Side-chain substitutions at the interface of a nanobody and a bacterial acetyltransferase

The surface that this nanobody covers on its target, a bacterial acetyltransferase, comprises a helical face, an adjoining loop and several strands, and it mixes hydrophobic side chains with charges of both signs. All structures and binding outcomes described here are computed predictions, and none is measured in an assay.

Target sequence: MLLQHFERTTTDRLLLRAVRENDLDAVFALHSDPTTNRFSRHGYMETLDDARRVMGLWLEDWARDGVGYWLVERLEAPGVVVGLGGLRHKELEGQRVLNLAYRFTPETRGSGYATEVSRVALALAARHLPHVPLVAIIHPENAASIRVAERLGMRLDRHITEDDIQNRVYVIG

Starting nanobody sequence: QLQLVESGGGLVQAGGSMRLSCAASRNTESYFVGWHRQAPGKQRELVAKILLDSIYYADSVKGRFTISRDNTKNTVYLQMNSLKVEDTAVYYCAAWEFLDLYLYWGQGTQVTVSS

In silico complex, binder last:
């Protein structure tokens, strides 16, 4: 039921589709470049085997929950993955939440794609999962992602301190 | 909230062995679970991590340390063999999901390797 609403959708410029088994190389390419991972010490895939196991968990998210991370393609260039993003159920401080995350190739940054994808994610969550709290967790120095959260109308709710870094928790409402 | 408790640290002579345990308050099969260490005056560094059957070791410990998981006990182990004085550090267990900024940390356990 949820799968029908989440698994494939479009924006003005983008195709958002559930991750598939044959996306392994694209997933690895997005997450194996340390220059695209400035704000997460643990958001880098060390090996293709890491990518395989993480992607397996993402496929299980889709099978279990009917919602998960999308791969992102531009409508003008079908078959070329430019990013990954969307919502995952997770536990945060003992509470079940929907976590918004995204990552885009360096050459597509500044195109507004993070906001575009996130707007769709928030709209679908509001319609189909309105009772699940939705969060974005953002490094305090990640000004671009903070701006995305603000454009989406999210508000800073609290901080979560990790290794002396006060990560920002943004929420809807 | 996911809680991690380390145990098994202590004093050991160089060349010796020690096993650390990281007990989780619930199932961590969908998490990376890793051991980090912090020696005096140094930054915390990842030593080993495991996700399902995907295992990584830092170069400094390859061939000497083994990470393993017992899902029936929600516990991850670090078997440390051929210990060197340079392995002296506080060892922390951590669990995290990929793309998360927030890691769950234990309080750490001291390992001291004497010459």
């Amino acid at each position: 039921m949820l799968l029908q609403h989440f698994e494939r959708t479009t924006t003005d410029r983008l195709l958002l589709r559930a991750v598939r088994e044959n996306d392994l190389d694209a997933v690895f390419a997005l997450h194996s470049d340390p220059t695209t991972n400035r704000f997460s010490r643990h958001g880098y895939m060390e090996t293709l085997d890491d990518a395989r196991r993480v992607m397996g968990l993402w496929l299980e998210d889709w099978a279990r929950d009917g919602v998960g991370y999308w791969l992102v393609e531009r409508l003008e260039a079908p078959g070329v993955v430019v990013g990954l993003g969307g919502l995952r159920h997770k536990e945060l401080e003992g509470q079940r939440v929907l976590n918004l995350a995204y990552r885009f190739t360096p050459e597509t940054r500044g195109s507004g794609y993070a906001t575009e994808v996130s707007r769709v994610a928030l709209a679908l969550a509001a319609r189909h999962l309105p009772h699940v709290p939705l969060v974005a967790i953002i490094h305090p120095e990640n000004a671009a992602s903070i701006r995305v959260a603000e454009r989406l109308g999210m508000r800073l709710d609290r901080h979560i301190t990790e290794d002396d870094i006060q990560n920002r928790v943004y929420v809807i409402g | 909230q996911l809680q991690l408790v380390e145990s098994g640290g202590g004093l050991v002579q160089a060349g010796g062995s020690m096993r650390l345990s990281c007990a989780a308050s619930r199932n961590t099969e969908s998490y990376f679970v890793g051991w980090h260490r912090q020696a005096p005056g140094k930054q915390r560094e990842l030593v080993a991590k495991i996700l399902l059957d995907s295992i990584y070791y830092a170069d400094s410990v390859k061939g000497r340390f083994t990470i393993s998981r017992d899902n029936t006990k929600n516990t991850v182990y670090l078997q440390m063999n051929s210990l060197k004085v340079e392995d002296t550090a506080v060892y922390y267990c951590a669990a995290w999901e990929f793309l998360d900024l927030y890691l769950y940390w234990g309080q750490g356990t001291q390992v001291t390797v004497s010459s």

Residues are numbered sequentially along each chain, without an antibody numbering scheme. Each candidate is made from the running best and compared with it, beginning with the starting design.

The first candidate, p.Glu97Asp, shortens a residue in the binder's CDR3 loop that forms a salt bridge with target Arg88. If this substitution were made, binding would probably be severely compromised. No reliable complex emerges, but since the charge is retained, the likely problem is the shorter reach of aspartate.

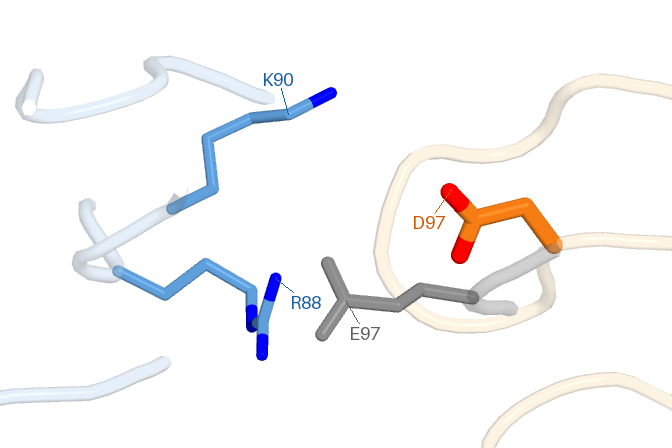
The p.Glu97Asp site, with the old side chain in gray, the new one in orange, and target Arg88 and Lys90 in blue. In every panel, a dashed line is a polar contact in that particular model; the text counts only contacts that most of the models share.

The substitution p.Glu97Pro replaces the same partner of target Arg88 with an uncharged ring. The predicted interaction loses much of its strength against the running best. The binder's placement is uncertain, but proline cannot form the salt bridge and may also distort the loop.

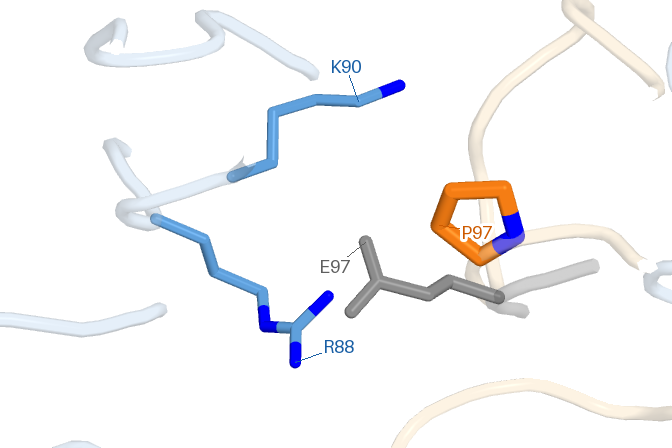
The p.Glu97Pro site beside target Arg88 and Lys90.

In p.Phe98Leu, the original CDR3 ring occupies a pocket lined by target His31, Gly43, Tyr44, Met45, Val54 and Trp58. Introduced into the binder, leucine gives a predicted affinity that is greatly reduced. With no dependable structure to inspect, a poor match of shape to pocket is only a conjecture.

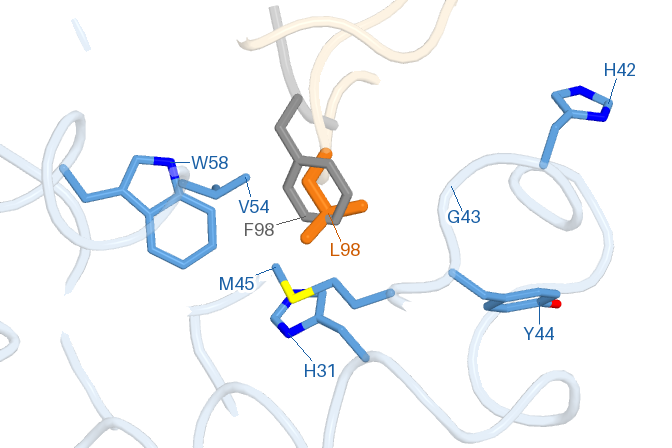
The p.Phe98Leu site among target His31, Tyr44, Met45, Val54 and Trp58.

The candidate p.Leu103Arg alters a CDR3 leucine that rests against target His42. If it were adopted, binding would probably be compromised. The new contacts cannot be assigned, although a long, charged side chain plausibly suits this packing site less well than a compact hydrophobic one.

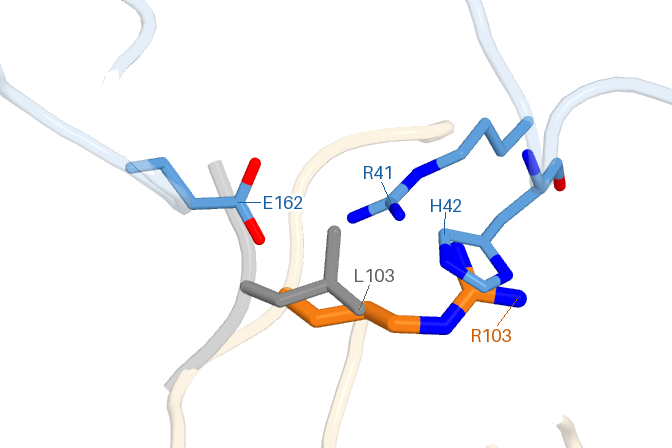
The p.Leu103Arg variant overlaid on the earlier pose, with target Arg41, His42 and Glu162.

In CDR2, p.Leu51Tyr replaces a leucine lying against Arg53, Val54 and Leu57 of the target helix. The modelled interaction is far weaker than that of the running best. No trustworthy arrangement of the chains is found, perhaps because the aromatic ring is too bulky for the space.

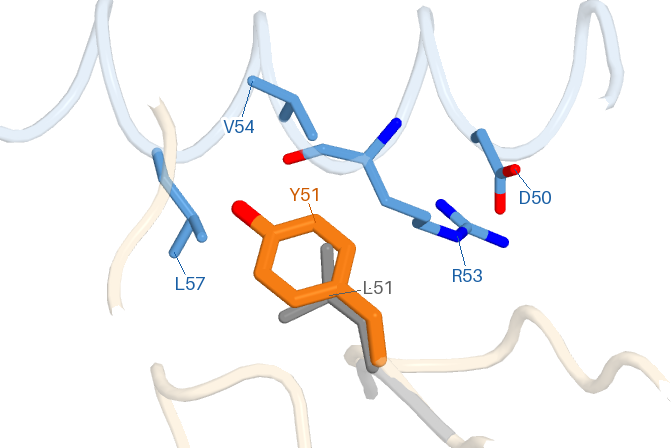
The p.Leu51Tyr variant overlaid on the earlier pose, with target Asp50, Arg53, Val54 and Leu57.

The pair p.Phe32Ser + p.Leu51Tyr combines that change with removal of a CDR1 ring that touches target Val54. Together they give an expected affinity that is severely compromised. The complex is again ill defined. Serine does not rescue the tyrosine, and its own effect cannot be separated out.

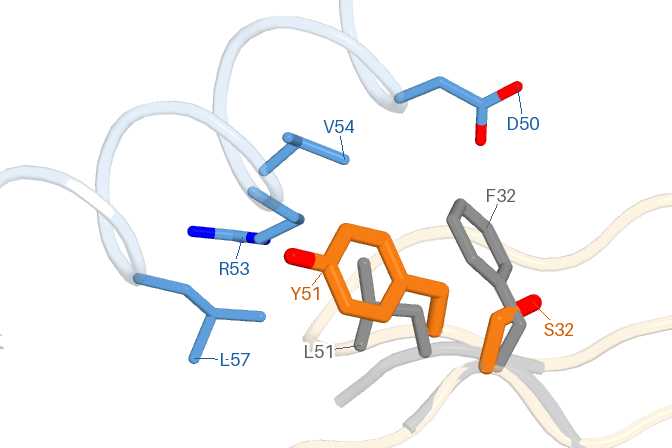
The p.Phe32Ser + p.Leu51Tyr variant overlaid on the earlier pose, with target Asp50, Arg53, Val54 and Leu57.

The substitution p.Lys49Gln neutralizes a CDR2 lysine that pairs with target Asp50. If it were made, binding would probably be much weaker. The resulting geometry is uncertain, but the loss suggests that this acidic patch needs a positive partner, for which a neutral amide cannot stand in.

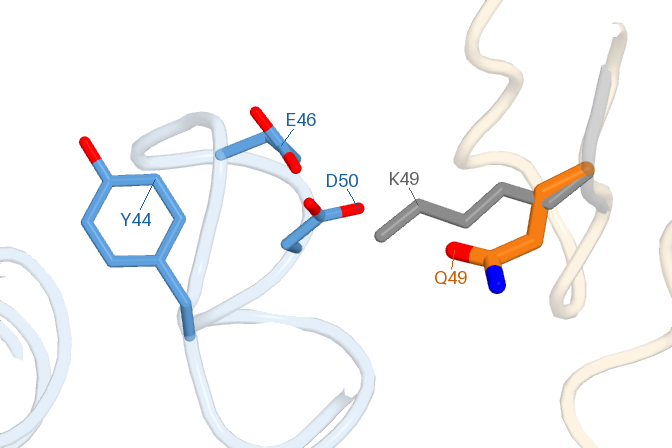
The p.Lys49Gln variant overlaid on the earlier pose, with target Tyr44, Glu46 and Asp50.

With p.Leu51His, a ring smaller than tyrosine's replaces the leucine facing target Arg53, Val54 and Leu57. The computed interaction loses a great deal of strength against the running best. The variant cannot be placed with confidence. Taken together, the histidine and tyrosine results suggest that this site prefers an aliphatic side chain to a flat ring bearing polar atoms.

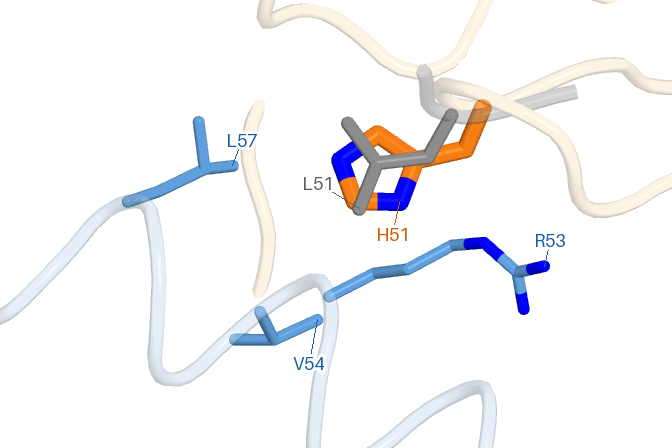
The p.Leu51His site beside target Arg53, Val54 and Leu57.

The candidate p.Leu101Pro changes a CDR3 residue that contacts target Ser40, Ile137, Ile138, His139 and Asn167. Introduced into the binder, it gives a predicted affinity that is greatly improved, and the variant becomes the running best. Proline itself packs against target Ile137. Elsewhere, binder His36 gains a hydrogen bond to target His42, binder Leu46 meets the same histidine, and binder Tyr102 reaches target Ile137. By restricting the backbone, proline may hold CDR3 in a shape that seats the wider interface better.

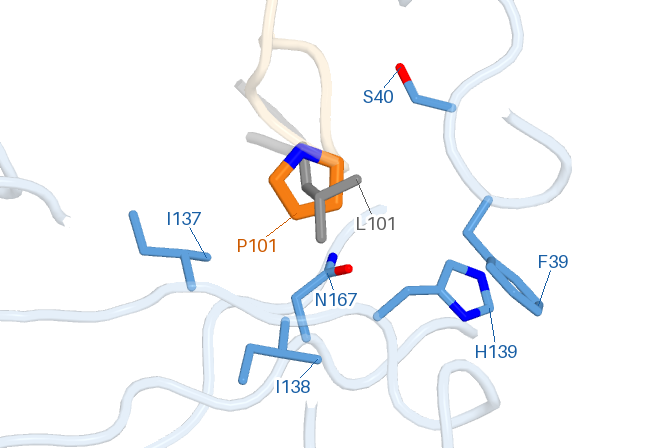
The p.Leu101Pro site with target Ser40, Ile137, Ile138, His139 and Asn167.

On this new background, p.Leu52Tyr enlarges a CDR2 residue that leans on target Arg53. If it were made, binding would probably be about the same, and leucine is retained. Tyrosine keeps that contact and extends to target Leu57, so the position appears to have room for a ring without rewarding it.

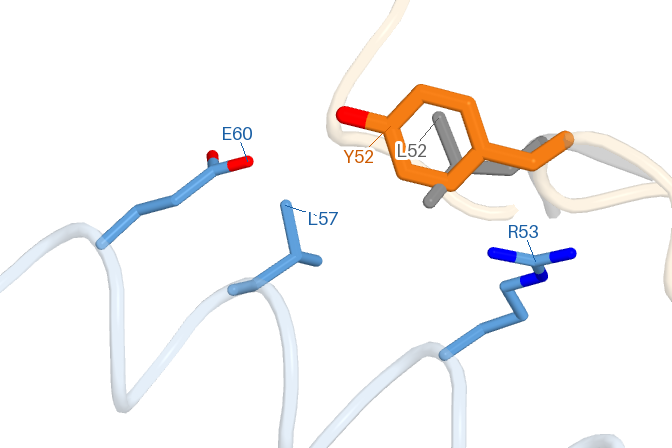
The p.Leu52Tyr site with target Arg53, Leu57 and Glu60.

The pair p.Phe98Tyr + p.Asp100Thr alters both the pocket phenylalanine and an aspartate that forms a salt bridge with target Lys90 and a backbone hydrogen bond with target Ser40. The predicted interaction roughly keeps the strength of the running best, and the pair is not carried forward. Tyrosine hydrogen bonds to target His31 and Arg103 and reaches target Tyr69 and Leu84. Threonine hydrogen bonds to target Lys90 and, through its backbone, to target Tyr44. The new polar contacts may offset the lost salt bridge, although neither substitution is tested alone.

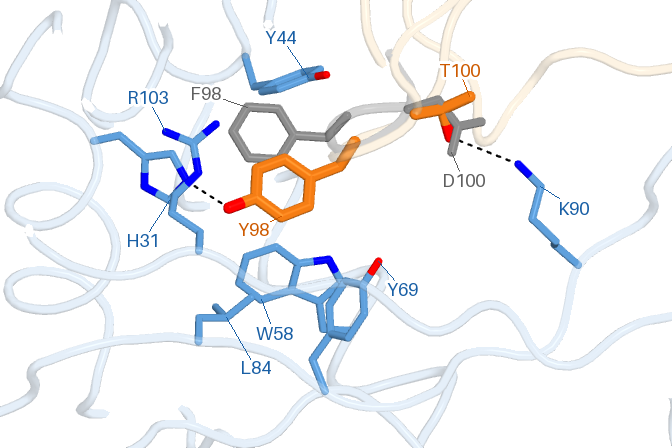
The p.Phe98Tyr + p.Asp100Thr sites with target His31, Tyr44, Tyr69, Leu84, Lys90 and Arg103.

The substitution p.Glu97Trp replaces the glutamate that now pairs with both Arg88 and Lys90 of the target. Placed in the binder, tryptophan gives a computed affinity that is sharply reduced. No credible pose results. As with aspartate and proline, the likely explanation is that this basic patch needs a negative charge held at glutamate's length.

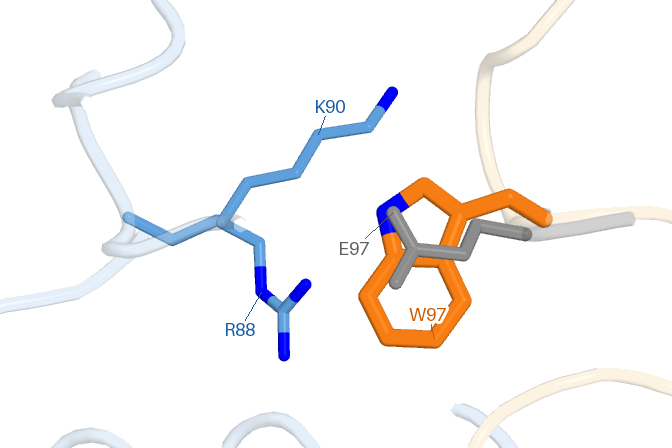
The p.Glu97Trp site beside target Arg88 and Lys90.

In p.Phe32Tyr + p.Tyr102Ala, the original phenylalanine touches target Asp50 and Val54, while the original tyrosine lies across target Ile137, Ile160 and Glu162. If both substitutions were made, binding would probably be compromised. Binder Tyr32 keeps its packing and adds a hydrogen bond to target Asp50, whereas binder Ala102 only grazes target Ile160, Glu162 and Asn167. The backbone hydrogen bond from binder Leu103 to target Glu162 also disappears. Lost contact around the alanine is a plausible cause, but the pair does not isolate it.

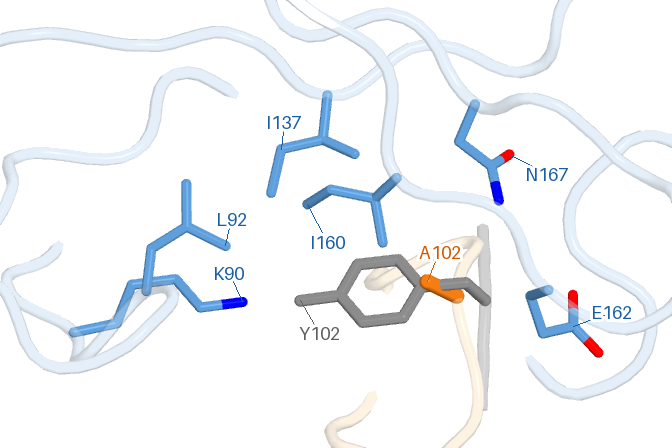
The p.Tyr102Ala site with target Ile137, Ile160, Glu162 and Asn167.

The candidate p.Tyr102Asn + p.Leu103Val changes the same tyrosine and the neighbouring leucine, which touches target His42 and bonds through its backbone to target Glu162. The modelled interaction gains strength over the running best, and both substitutions are carried forward. Asparagine stays against target Ile160 and hydrogen bonds to target Asn167. Valine preserves the leucine's contacts and adds packing with target Glu162. Binder Trp96 gains a hydrogen bond to the backbone of target His42, while binder Trp105 loses its hold on target Glu162. The smaller residues may let the loop settle more closely, with the credit belonging to the pair.

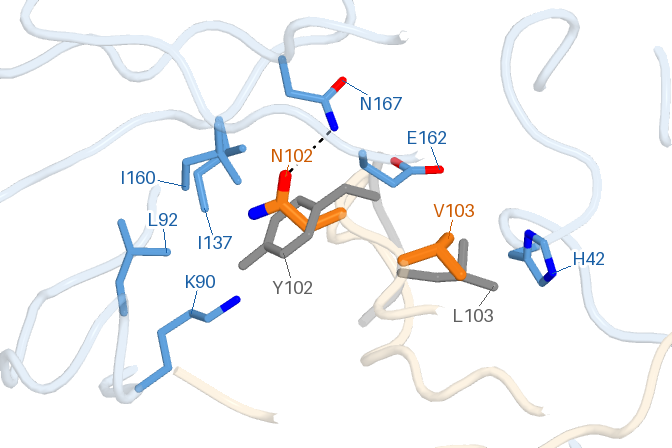
The p.Tyr102Asn + p.Leu103Val sites with target His42, Ile160, Glu162 and Asn167.

The substitution p.Phe98Ile returns to the ring enclosed by target His31, Gly43, Tyr44, Met45, Val54 and Trp58. Introduced into the binder, it gives a predicted affinity that is improved, making this variant the running best. Isoleucine retains these contacts except that with Val54. Farther away, binder Gln1 meets target Glu93 and binder Ser54 hydrogen bonds to target Asp49, although binder Asp53 also approaches that like charge. The pocket contacts do not explain the gain. Branching close to the backbone may suit the site, but leucine is tested on an earlier background, so the two isomers are not directly comparable.

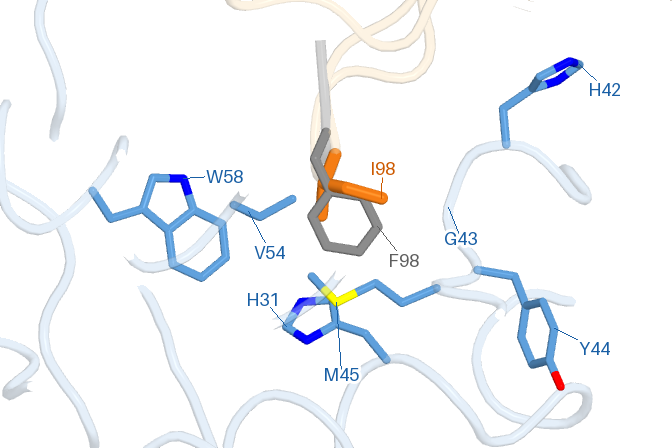
The p.Phe98Ile site among target His31, Gly43, Tyr44, Met45, Val54 and Trp58.

The candidate p.Ile98Pro replaces that isoleucine, which touches target His31, Gly43, Tyr44, Met45 and Trp58. If this change were made, binding would probably be weakened. Proline contacts target Met45, Val54 and Trp58 but misses the rest of the pocket. Binder Leu99 also parts from target Trp58, and binder Pro101 loses a backbone hydrogen bond to target Asn167, which suggests both an underfilled pocket and a disturbed loop.

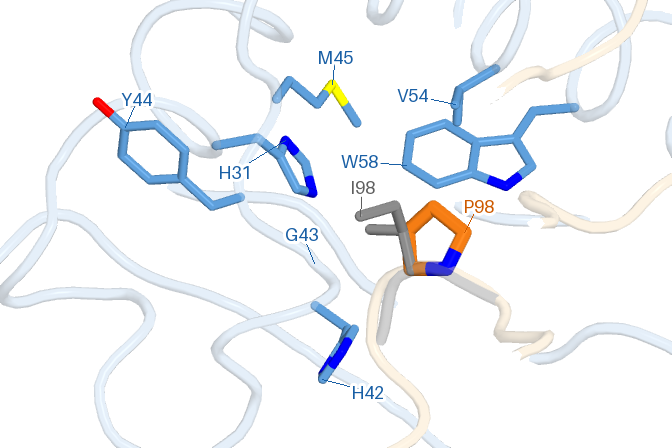
The p.Ile98Pro site among target His31, Gly43, Tyr44, Met45, Val54 and Trp58.

In p.Tyr56His, a CDR2 ring resting on target Glu46 is exchanged for a smaller one. The predicted interaction keeps about the strength of the running best, which remains unchanged. Histidine rests on the same glutamate, so either ring seems adequate.

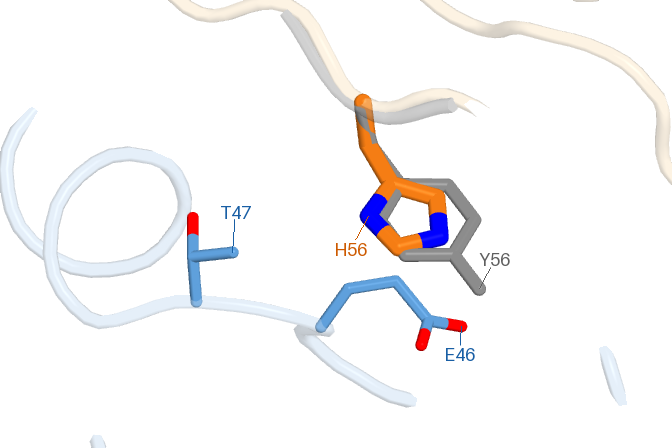
The p.Tyr56His site beside target Glu46 and Thr47.

The best design overall carries p.Phe98Ile + p.Leu101Pro + p.Tyr102Asn + p.Leu103Val. Its interface is modelled with confidence, and it is predicted to bind far better than the starting design.

Final nanobody sequence: QLQLVESGGGLVQAGGSMRLSCAASRNTESYFVGWHRQAPGKQRELVAKILLDSIYYADSVKGRFTISRDNTKNTVYLQMNSLKVEDTAVYYCAAWEILDPNVYWGQGTQVTVSS

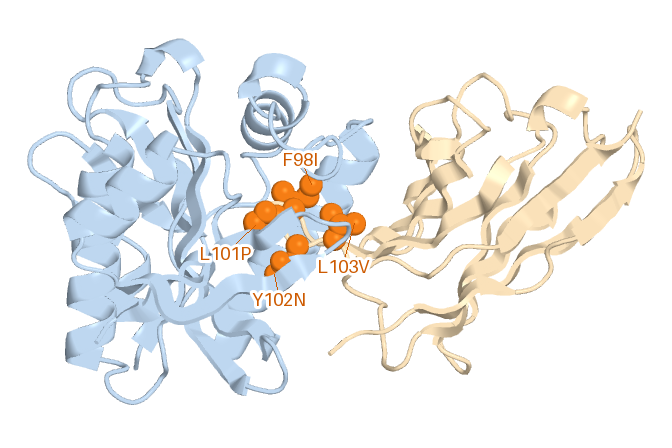
The whole final complex, with the target in pale blue, the binder in pale orange and the side chains that differ from the start as orange spheres.

For this target, the predictions favor two charged anchors, binder Glu97 against target Arg88 and Lys90, and binder Lys49 against target Glu46 and Asp50. They also favor leucine at binder position 51 on the target helix, and a well-fitting hydrophobic residue at position 98, where isoleucine fares best. Against the target strands, the preferred binder residues are a rigid Pro101 and a hydrogen-bonding Asn102, the latter accompanied by a compact Val103 beside target His42. Binder positions 52 and 56 tolerate the rings tried there. The changes to avoid, on these predictions, are shortening or removing the acid at binder position 97, neutralizing position 49, and placing polar rings at 51, leucine or proline at 98, or arginine at 103.